Shaping a nanobody against a Marinobacter nitrate reductase

The surface this nanobody covers lies mostly toward the C-terminal end of its target, where short helices, loops and a piece of strand present a mixture of hydrophobic and charged side chains. The target is nitrate reductase from Marinobacter sp. BSs20148, and the sequence used may be just one domain of it.

Target sequence: MFQSFRKSTNELQAIERVIDWTKARFKLPTKATVMVAEINCQVPGCPPLETIIAFWSDAEIRYRIKLFKPVVDVTEDDLPISWLLPTLVDENDLFCDCC

Starting nanobody: QVQLVESGGGSVQAGGSLRLSCAASGNTFRLQLMGWFRQGPGKEREGVASIVPKGGITYYTDSVKGRFTISQDNAKNTIYLQMNSLKPEDTAMYFCAGAGSLGADLLRESYYNYWGRGTQVTVSS

Backbone model:
């Protein structure tokens, strides 16, 4: 079956933590959309699993955080300090390239 | 991977200036944060200055504010540390460091994944 493609309970709990931390760090509304995805990377020199956090502001500006670790290893301190938000704008780098 | 190579260290009299360089090569697109750390004799390594290449945002430890300036040349994948008004207390091995994420503290050593070998700076009185 496809169990290797499904997230474990531990991974789902980690995703929920990261969503909550992201909303708190950047003071997002409770209904804000925050997406957390773990991607595989096979590019040499890159870690095999990376975590992508994408979220939108009320002005429909898309932000992206890339963490070079599996979602279960993400800590609250991995999230950028709040005043760095302008550096997180997701512009022409819309490709889903790892690393 | 990413390789970081420092240069520009040396000996100088108190009140003098030095400019350190750190050239990055390899998968440099991974570098979202770069910085300088130093380790003085018998001391733990401490953060000095950092720069977020996207946007050019800089951050400094209090003891160097107004004397040191971190800067970048994105065309050369290089950052610099201009050190003015040097004091004997600035004597240390200076390390260039890079990180793949920004984190909550721009000078926390544990957030940096890539390290150079260091360059010695000696300030004599």
């Amino acid at each position: 079956m496809f169990q290797s493609f499904r997230k474990s309970t531990n991974e789902l709990q980690a995703i929920e933590r990261v969503i909550d931390w992201t909303k708190a760090r950047f003071k997002l509304p409770t209904k804000a959309t925050v997406m957390v995805a773990e991607i595989n990377c096979q590019v040499p020199g890159c870690p095999p699993l990376e975590t992508i956090i994408a979220f939108w502001s009320d002005a429909e500006i898309r932000y992206r955080i890339k963490l070079f670790k599996p979602v279960v290893d993400v800590t609250e301190d991995d999230l950028p300090i709040s005043w760095l938000l302008p550096t997180l704008v997701d512009e022409n780098d819309l490709f889903c390239d790892c690393c | 991977q990413v390789q970081l190579v420092e240069s520009g260290g040396g000996s100088v009299q108190a009140g003098g200036s030095l400019r350190l360089s750190c050239a990055a090569s390899g998968n440099t697109f991974r570098l979202q944060l770069m910085g300088w750390f130093r380790q003085g004799p018998g001391k733990e390594r401490e953060g000095v200055a950092s720069i977020v290449p996207k946007g050019g945002i800089t951050y400094y430890t209090d003891s160097v504010k107004g004397r040191f300036t971190i800067s970048q040349d994105n065309a050369k994948n290089t950052i610099y540390l201009q050190m003015n008004s040097l004091k004997p207390e600035d004597t240390a091995m200076y390390f260039c460091a890079g990180a793949g994420s920004l984190g909550a503290d721009l000078l926390r050593e544990s957030y940096y994944n890539y390290w150079g070998r260091g360059t010695q700076v000696t300030v004599s009185s």

Every structure and every effect on binding described here is computed, not measured. Residues are numbered sequentially along each chain, without an antibody numbering scheme. The starting nanobody cannot be placed reliably on the target. Each step changes the best design so far and is compared with it.

1. What happens with p.Tyr59Ile/p.Gly100Ser, which alter the binding loops CDR2 and CDR3, respectively? Result: the design scores about level with the start, and neither change is kept. In the variant's model, Ile59 grazes the target's Trp83 and Ser100 rests against the target's Phe68. The start offers no dependable contacts for comparison, but these new ones evidently bring no net gain.

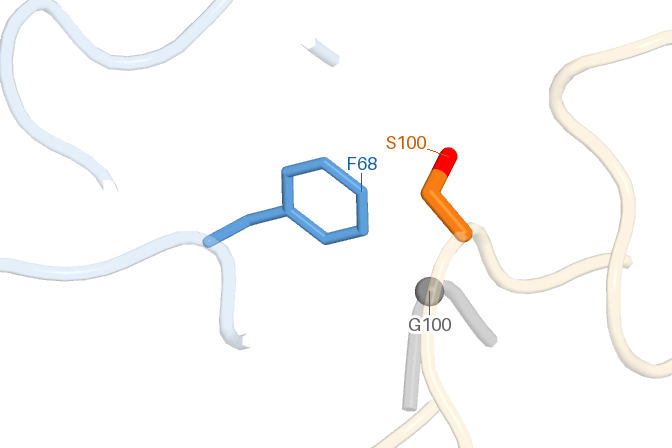
The change p.Gly100Ser beside target Phe68, with the old side chain in gray, the new one in orange and the target in blue. Each close-up shows one of several predicted models, with close polar atoms joined by dashes; only those that persist from model to model count as bonds in the text.

2. How does the nanobody fare with p.Lys54Ile/p.Leu102Pro, again in CDR2 and CDR3? Result: it scores below the start, so the pair is dropped. Neither design has a trustworthy placement, and contacts cannot explain the decline. One change removes a charge, while the other restricts the backbone and removes an amide hydrogen; either could be responsible.

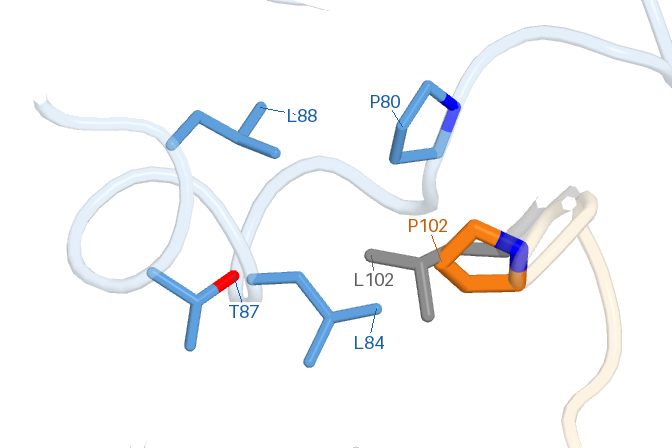
The change p.Leu102Pro with target Pro80, Leu84, Thr87 and Leu88.

3. What comes of adding a small side chain to CDR3 with p.Gly103Ser? Result: this design scores far above the start and becomes the best design so far. The nanobody now takes a definite position, with the backbone of its Ser103 hydrogen-bonded to the backbone of the target's Ile81. Since that bond does not use the hydroxyl, serine may help indirectly, restraining a loop that glycine leaves flexible without crowding the main chain.

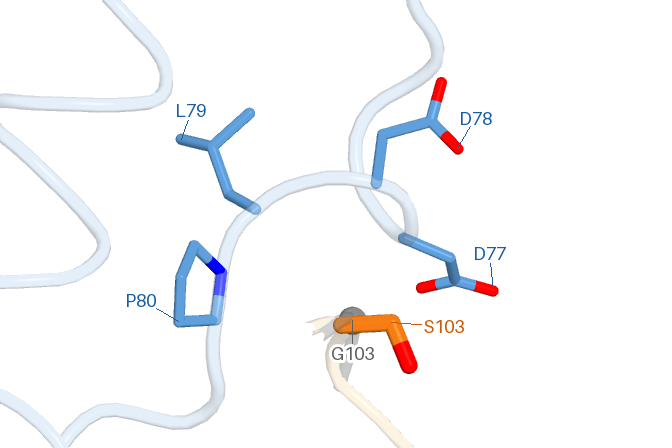
The change p.Gly103Ser near target Asp77, Asp78, Leu79 and Pro80.

4. What does an aromatic ring do in the same loop, with p.Ser101Phe? Result: the variant scores below the best design so far, and Ser101 stays. Serine and phenylalanine both lie against the target's Phe68, so the ring finds no new partner. Meanwhile, the binder's Tyr111 loses its packing against the target's Asp78, which suggests that the added bulk displaces another part of CDR3.

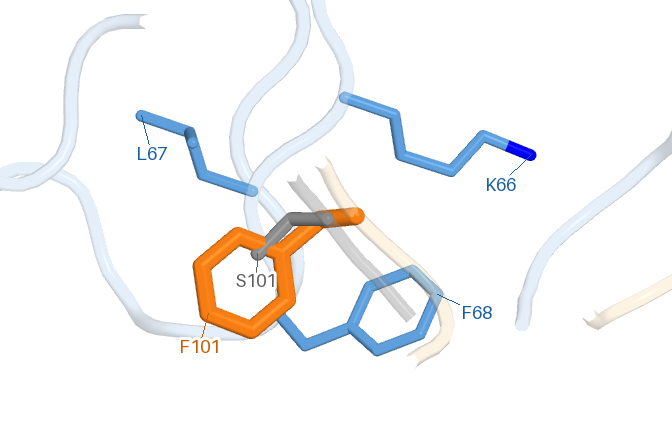
The change p.Ser101Phe alongside target Lys66, Leu67 and Phe68.

5. Does removing a positive charge from CDR3 with p.Arg108Leu matter? Result: the two designs score about the same, and arginine is retained. Arg108 only brushes the target's Asp77, and leucine makes no lasting contact. Opposite charges can attract, but this pair seems too loosely associated to contribute much.

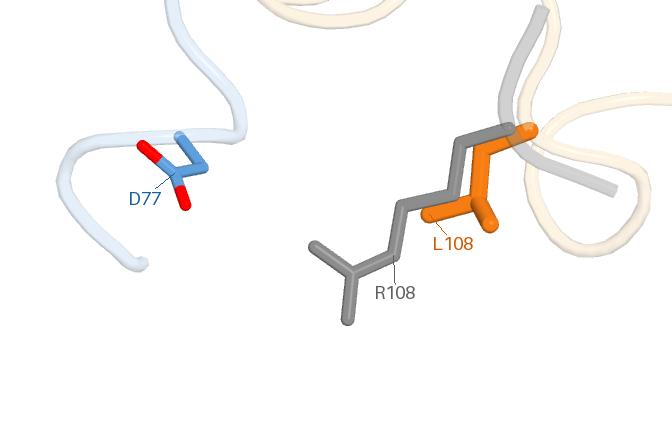
The change p.Arg108Leu with target Asp77.

6. What follows from p.Tyr59His/p.Leu102Ile, a smaller ring in CDR2 and an isomer of leucine in CDR3? Result: the pair scores far below the best design so far and is discarded. Beforehand, Tyr59 leans on the target's Trp83, and Leu102 nestles against the target's Pro80 and Leu84. Afterward, the nanobody has no reliable placement. Histidine is more polar and isoleucine branches closer to the backbone, so either might spoil the fit to this hydrophobic patch.

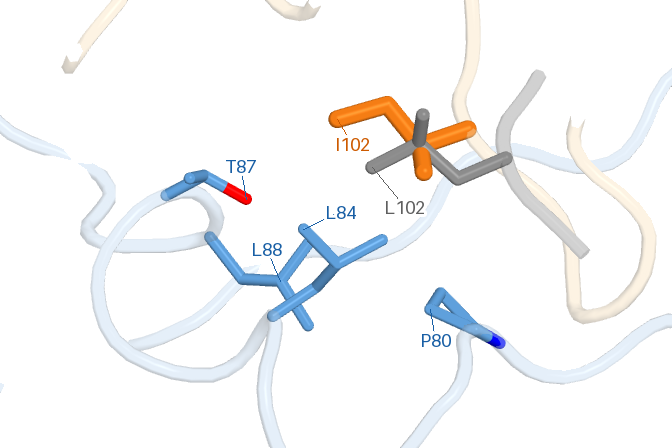
The change p.Leu102Ile among target Pro80, Leu84, Thr87 and Leu88.

7. How does one basic residue compare with another in CDR1, with p.Arg30Lys? Result: lysine scores on a par with arginine and is not adopted. Both side chains lie against Cys99, the target's last residue. That contact apparently does not require arginine's guanidinium group.

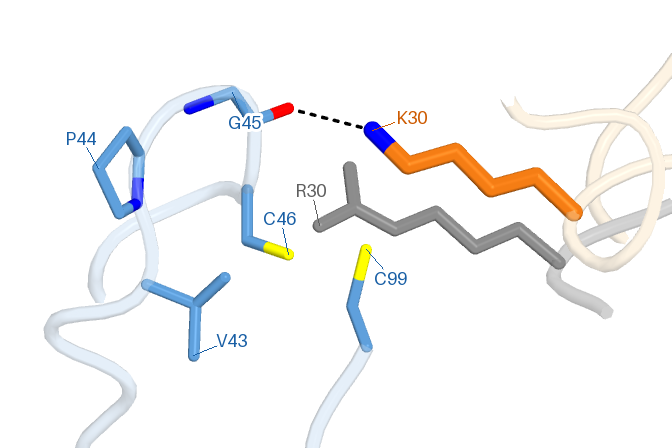
The change p.Arg30Lys near target Val43, Pro44, Gly45, Cys46 and Cys99.

8. What is the effect of a branched, hydrophobic side chain in CDR3, with p.Ser103Ile? Result: the design scores far below the best design so far, so serine remains. The backbone bond from Ser103 to the target's Ile81 gives way to a complex that cannot be modelled with confidence. Isoleucine has the same backbone groups, but its branch at the beta carbon may obstruct the close approach they need.

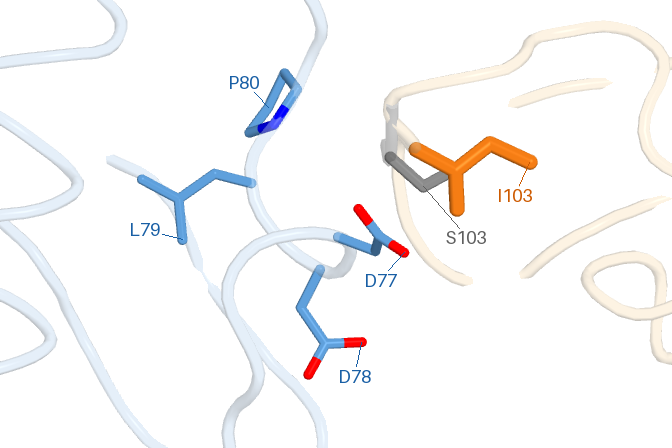
The change p.Ser103Ile with target Asp77, Asp78, Leu79 and Pro80.

9. And what of a hydroxyl at the next CDR3 position, with p.Ala104Ser? Result: it scores about even with the best design so far and is set aside. Ala104 makes backbone-to-backbone hydrogen bonds with the target's Asp77 and Leu79, and also sits against that aspartate. Serine keeps all this and adds hydrogen bonds to the aspartate's backbone and side chain. These may do little more than repay the cost of taking polar groups out of water.

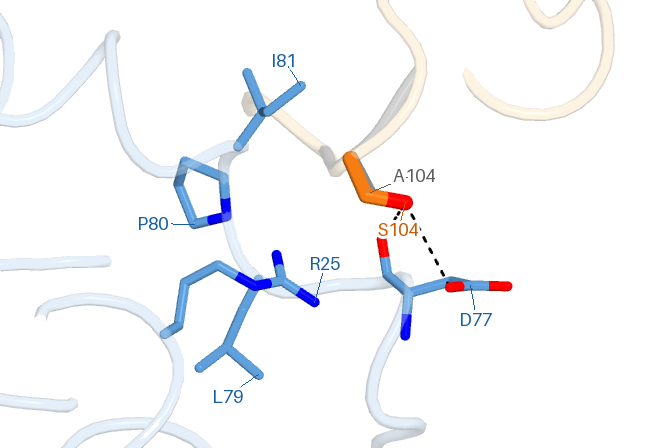
The change p.Ala104Ser amid target Arg25, Asp77, Leu79, Pro80 and Ile81.

10. Where does p.Phe29Asn/p.Ala104Leu, in CDR1 and CDR3, leave the design? Result: it scores above the best design so far, and both changes are carried forward. Phe29 only skims the target's Cys99, and Asn29 has no persistent partner. Leu104 preserves the backbone bonds to the target's Asp77 and Leu79 and the packing against the aspartate, while also reaching the target's Ile81. That hydrophobic contact is a plausible source of the gain, though neither change is tested alone.

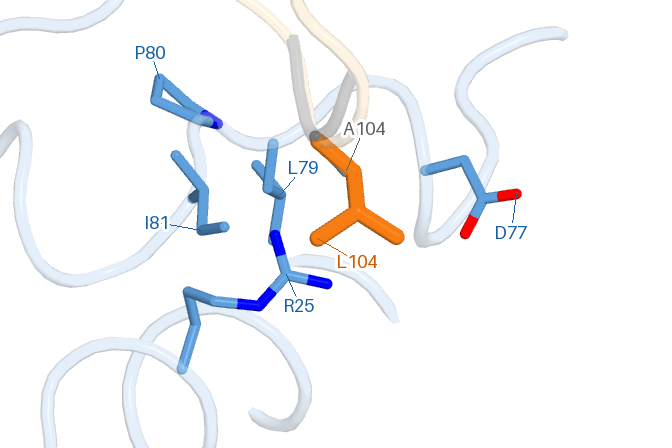
The change p.Ala104Leu with target Arg25, Asp77, Leu79, Pro80 and Ile81.

11. What happens when p.Ile57Tyr trades an aliphatic side chain for an aromatic one in CDR2? Result: tyrosine scores above isoleucine, giving a new best design so far. Ile57 touches the target's Trp83 and Leu84, and Tyr57 extends that coverage to the target's Thr87. Elsewhere, binder Val52 now meets target Leu84, and binder Tyr111 gains a hydrogen bond to target Asp78. The broad ring probably suits this helical surface better and helps the neighbouring loops settle.

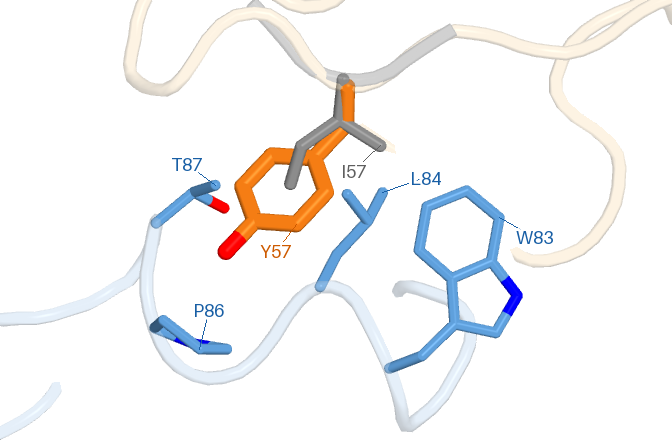
The change p.Ile57Tyr beside target Trp83, Leu84, Pro86 and Thr87.

12. How do hydrophobic side chains in CDR1 and CDR3 perform, with p.Arg30Ile/p.Gly100Leu? Result: together they score above the best design so far, and both are kept. Arg30 lies against the target's Cys98 and Cys99 and hydrogen-bonds to their backbones, whereas Ile30 retains only the packing with Cys99. Gly100 hardly reaches the target's Phe68, but Leu100 settles against it. Covering that ring may outweigh the lost hydrogen bonds, although the credit cannot be divided between the changes.

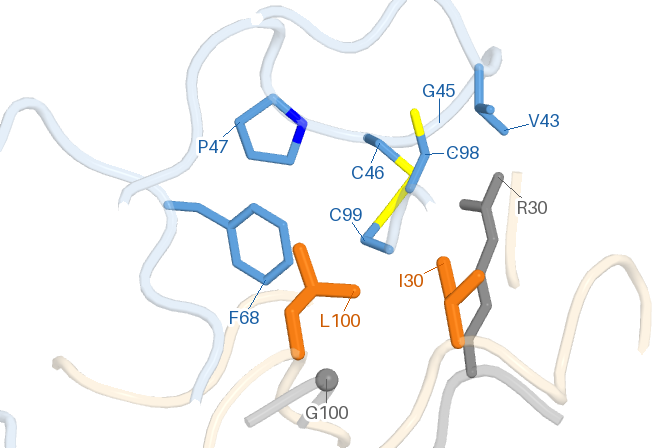
The changes p.Arg30Ile/p.Gly100Leu with target residues including Pro47, Phe68, Cys98 and Cys99.

13. What does p.Thr58Val do by replacing a hydroxyl with a methyl group in CDR2? Result: the score is essentially unchanged, and threonine stays. Both residues make only glancing contact with the target's Trp83. With similar shapes and so little involvement in the interface, their difference in polarity seems unimportant.

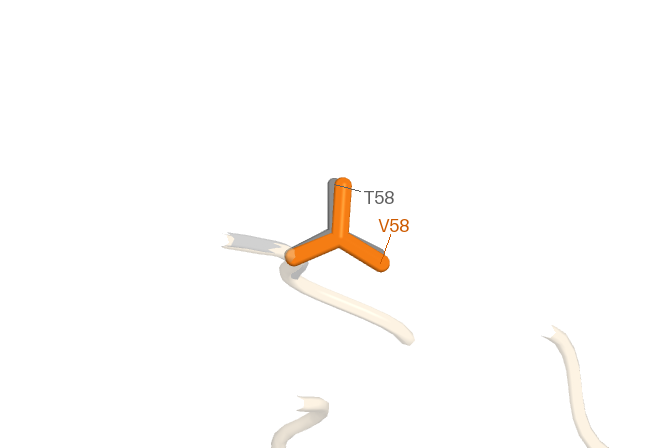
The change p.Thr58Val, with no target residue near enough to be drawn.

14. What about p.Tyr57Phe/p.Ser103Tyr, which removes a hydroxyl in CDR2 and adds a ring in CDR3? Result: this pair scores level with the best design so far and is not taken up. Like tyrosine in the current model, Phe57 covers the target's Trp83, Leu84, Pro86 and Thr87. Tyr103 keeps the backbone bond to target Ile81 and leans on target Asp78, which loses its hydrogen bond to binder Tyr111. The changes could offset each other, but size alone seems not to explain the effect of isoleucine in step 8.

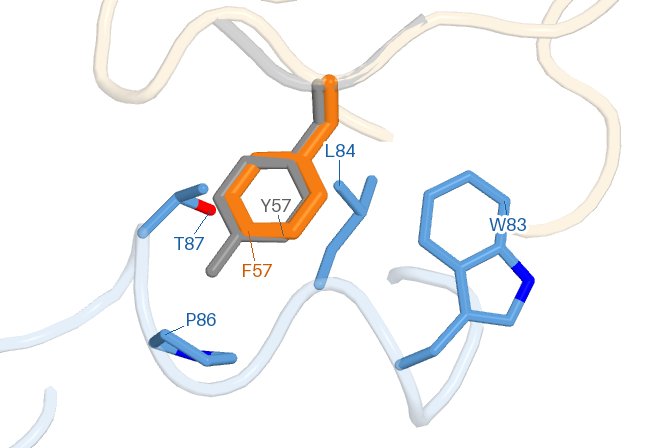
The change p.Tyr57Phe with target Trp83, Leu84, Pro86 and Thr87.

15. How does the design respond to p.Val52Ile/p.Tyr111Arg, adding a carbon in CDR2 and a positive charge in CDR3? Result: it scores far below the best design so far, and both changes are rejected. Val52 contacts the target's Leu84 and Thr87, but Ile52 holds only the leucine. Arg111 lies against target Asp77 and Asp78 and forms a salt bridge with the latter, replacing tyrosine's hydrogen bonds to the Asp77 backbone and to Asp78. Binder Lys54 and Tyr57 also lose their packing with target Thr87 and Pro86, respectively. A loosened CDR2 may cost more than the salt bridge returns, though either change could be the cause.

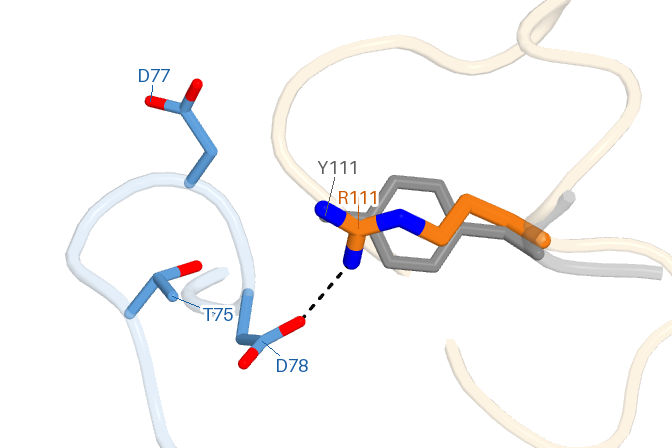
The change p.Tyr111Arg near target Thr75, Asp77 and Asp78.

16. Does p.Ile30Leu/p.Arg108Ser, in CDR1 and CDR3, shift the balance? Result: the variant scores much like the best design so far, which stands. Leu30 meets the target's Cys99 just as isoleucine does, and Ser108 gives up arginine's faint contact with the target's Asp77. As in step 5, the binder's position 108 looks peripheral.

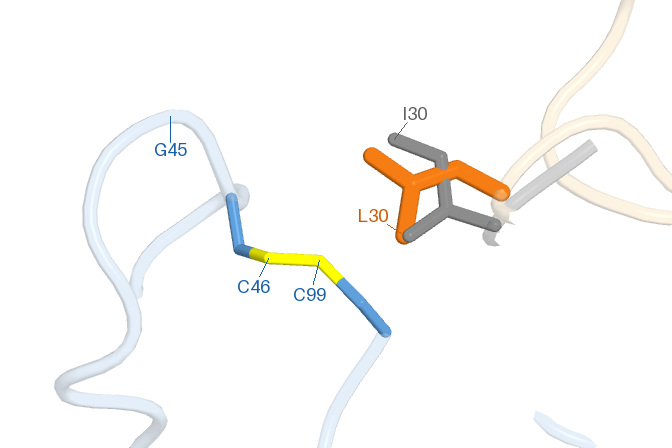
The change p.Ile30Leu beside target Gly45, Cys46 and Cys99.

17. What if that CDR1 side chain becomes smaller and more polar, with p.Ile30Thr? Result: threonine and isoleucine score about alike, and isoleucine is retained. Each rests against the target's Cys99. Basic, aliphatic and polar residues have all made this contact, which suggests that it is undemanding about chemistry.

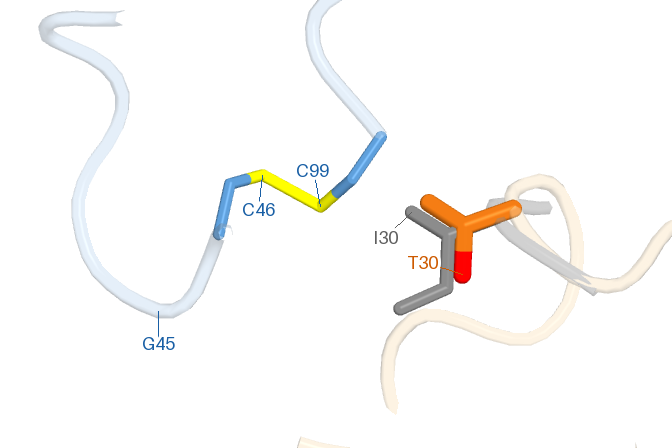
The change p.Ile30Thr with target Gly45, Cys46 and Cys99.

18. What do the branched side chains of p.Asn27Val/p.Tyr59Ile bring to CDR1 and CDR2? Result: the design scores roughly even with the best design so far, and neither change is kept. The binder's position 27 has no stable target contact in either form. Ile59 merely grazes the target's Trp83 where tyrosine lies against it, and binder Tyr57 slips away from target Pro86. The contacts do not explain why this thinner packing carries no clear penalty.

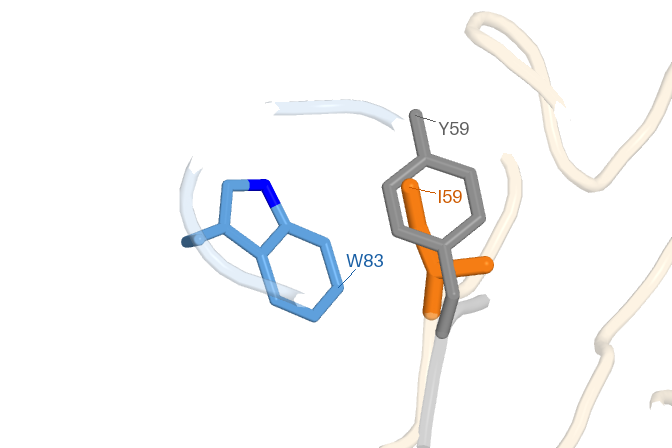
The change p.Tyr59Ile beside target Trp83.

19. How does CDR3 take a new ring and a new charge together, with p.Ser103Tyr/p.Tyr111Lys? Result: the pair scores about the same as the best design so far and is left behind. Tyr103 keeps the backbone bond to target Ile81 and adds contact with target Asp78. Lys111 exchanges tyrosine's hydrogen bonds and packing for salt bridges with target Asp77 and Asp78, but comes near the like charge of target Lys69. Binder Leu104 gains contact with target Arg25, while binder Tyr57 loses target Pro86. These gains and losses plausibly cancel.

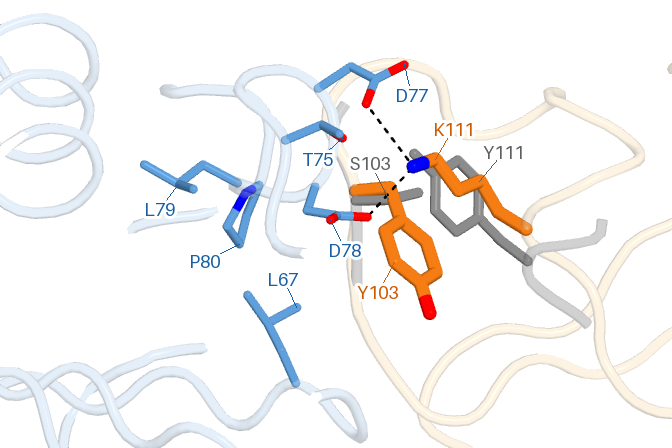
The changes p.Ser103Tyr/p.Tyr111Lys with target residues including Thr75, Asp77, Asp78 and Pro80.

The best design overall comes from step 12 and carries p.Phe29Asn/p.Arg30Ile/p.Ile57Tyr/p.Gly100Leu/p.Gly103Ser/p.Ala104Leu. It scores far above the start, and its interface is predicted with confidence.

Final nanobody: QVQLVESGGGSVQAGGSLRLSCAASGNTNILQLMGWFRQGPGKEREGVASIVPKGGYTYYTDSVKGRFTISQDNAKNTIYLQMNSLKPEDTAMYFCAGALSLSLDLLRESYYNYWGRGTQVTVSS

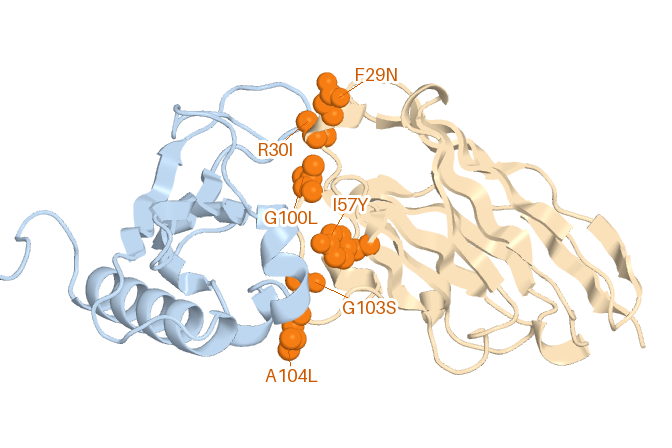
The whole final complex, with the target in pale blue, the binder in pale orange and the side chains that differ from the start as orange spheres.

What, then, does this target want from a binder? The predictions favor a CDR3 whose backbone at positions 103 and 104 pairs with the target's backbone at Asp77, Leu79 and Ile81. Serine at binder position 103 gives the largest predicted gain, and tyrosine is tolerated there in the combinations tried. Leucines at binder positions 100 and 104 cover the target's Phe68 and Ile81, although each arrives with a second change. Small Ser101 hydrogen-bonds to the backbone of target Lys66, and binder Tyr111 supplies hydrogen bonds to the target's Asp77 and Asp78.

Over the largely hydrophobic target surface from Pro80 to Thr87, the predictions favor an aromatic ring at binder position 57, supported by the binder's Val52, Tyr59, Leu102 and Leu106. At the edge of this patch, binder Lys54 hydrogen-bonds to the backbones of target Thr87 and Val89. Binder positions 27, 30, 58 and 108 appear permissive among the residues tried.

The predictions argue against isoleucine at binder position 103 and phenylalanine at 101. They also suggest caution in replacing the binder's Leu102 or enlarging its Val52, though that evidence comes only from paired changes. Extra hydrogen bonds or salt bridges to the target's aspartates do not reliably raise the score. The designs the predictions favor preserve the backbone pairing and extend well-fitted hydrophobic contact around it.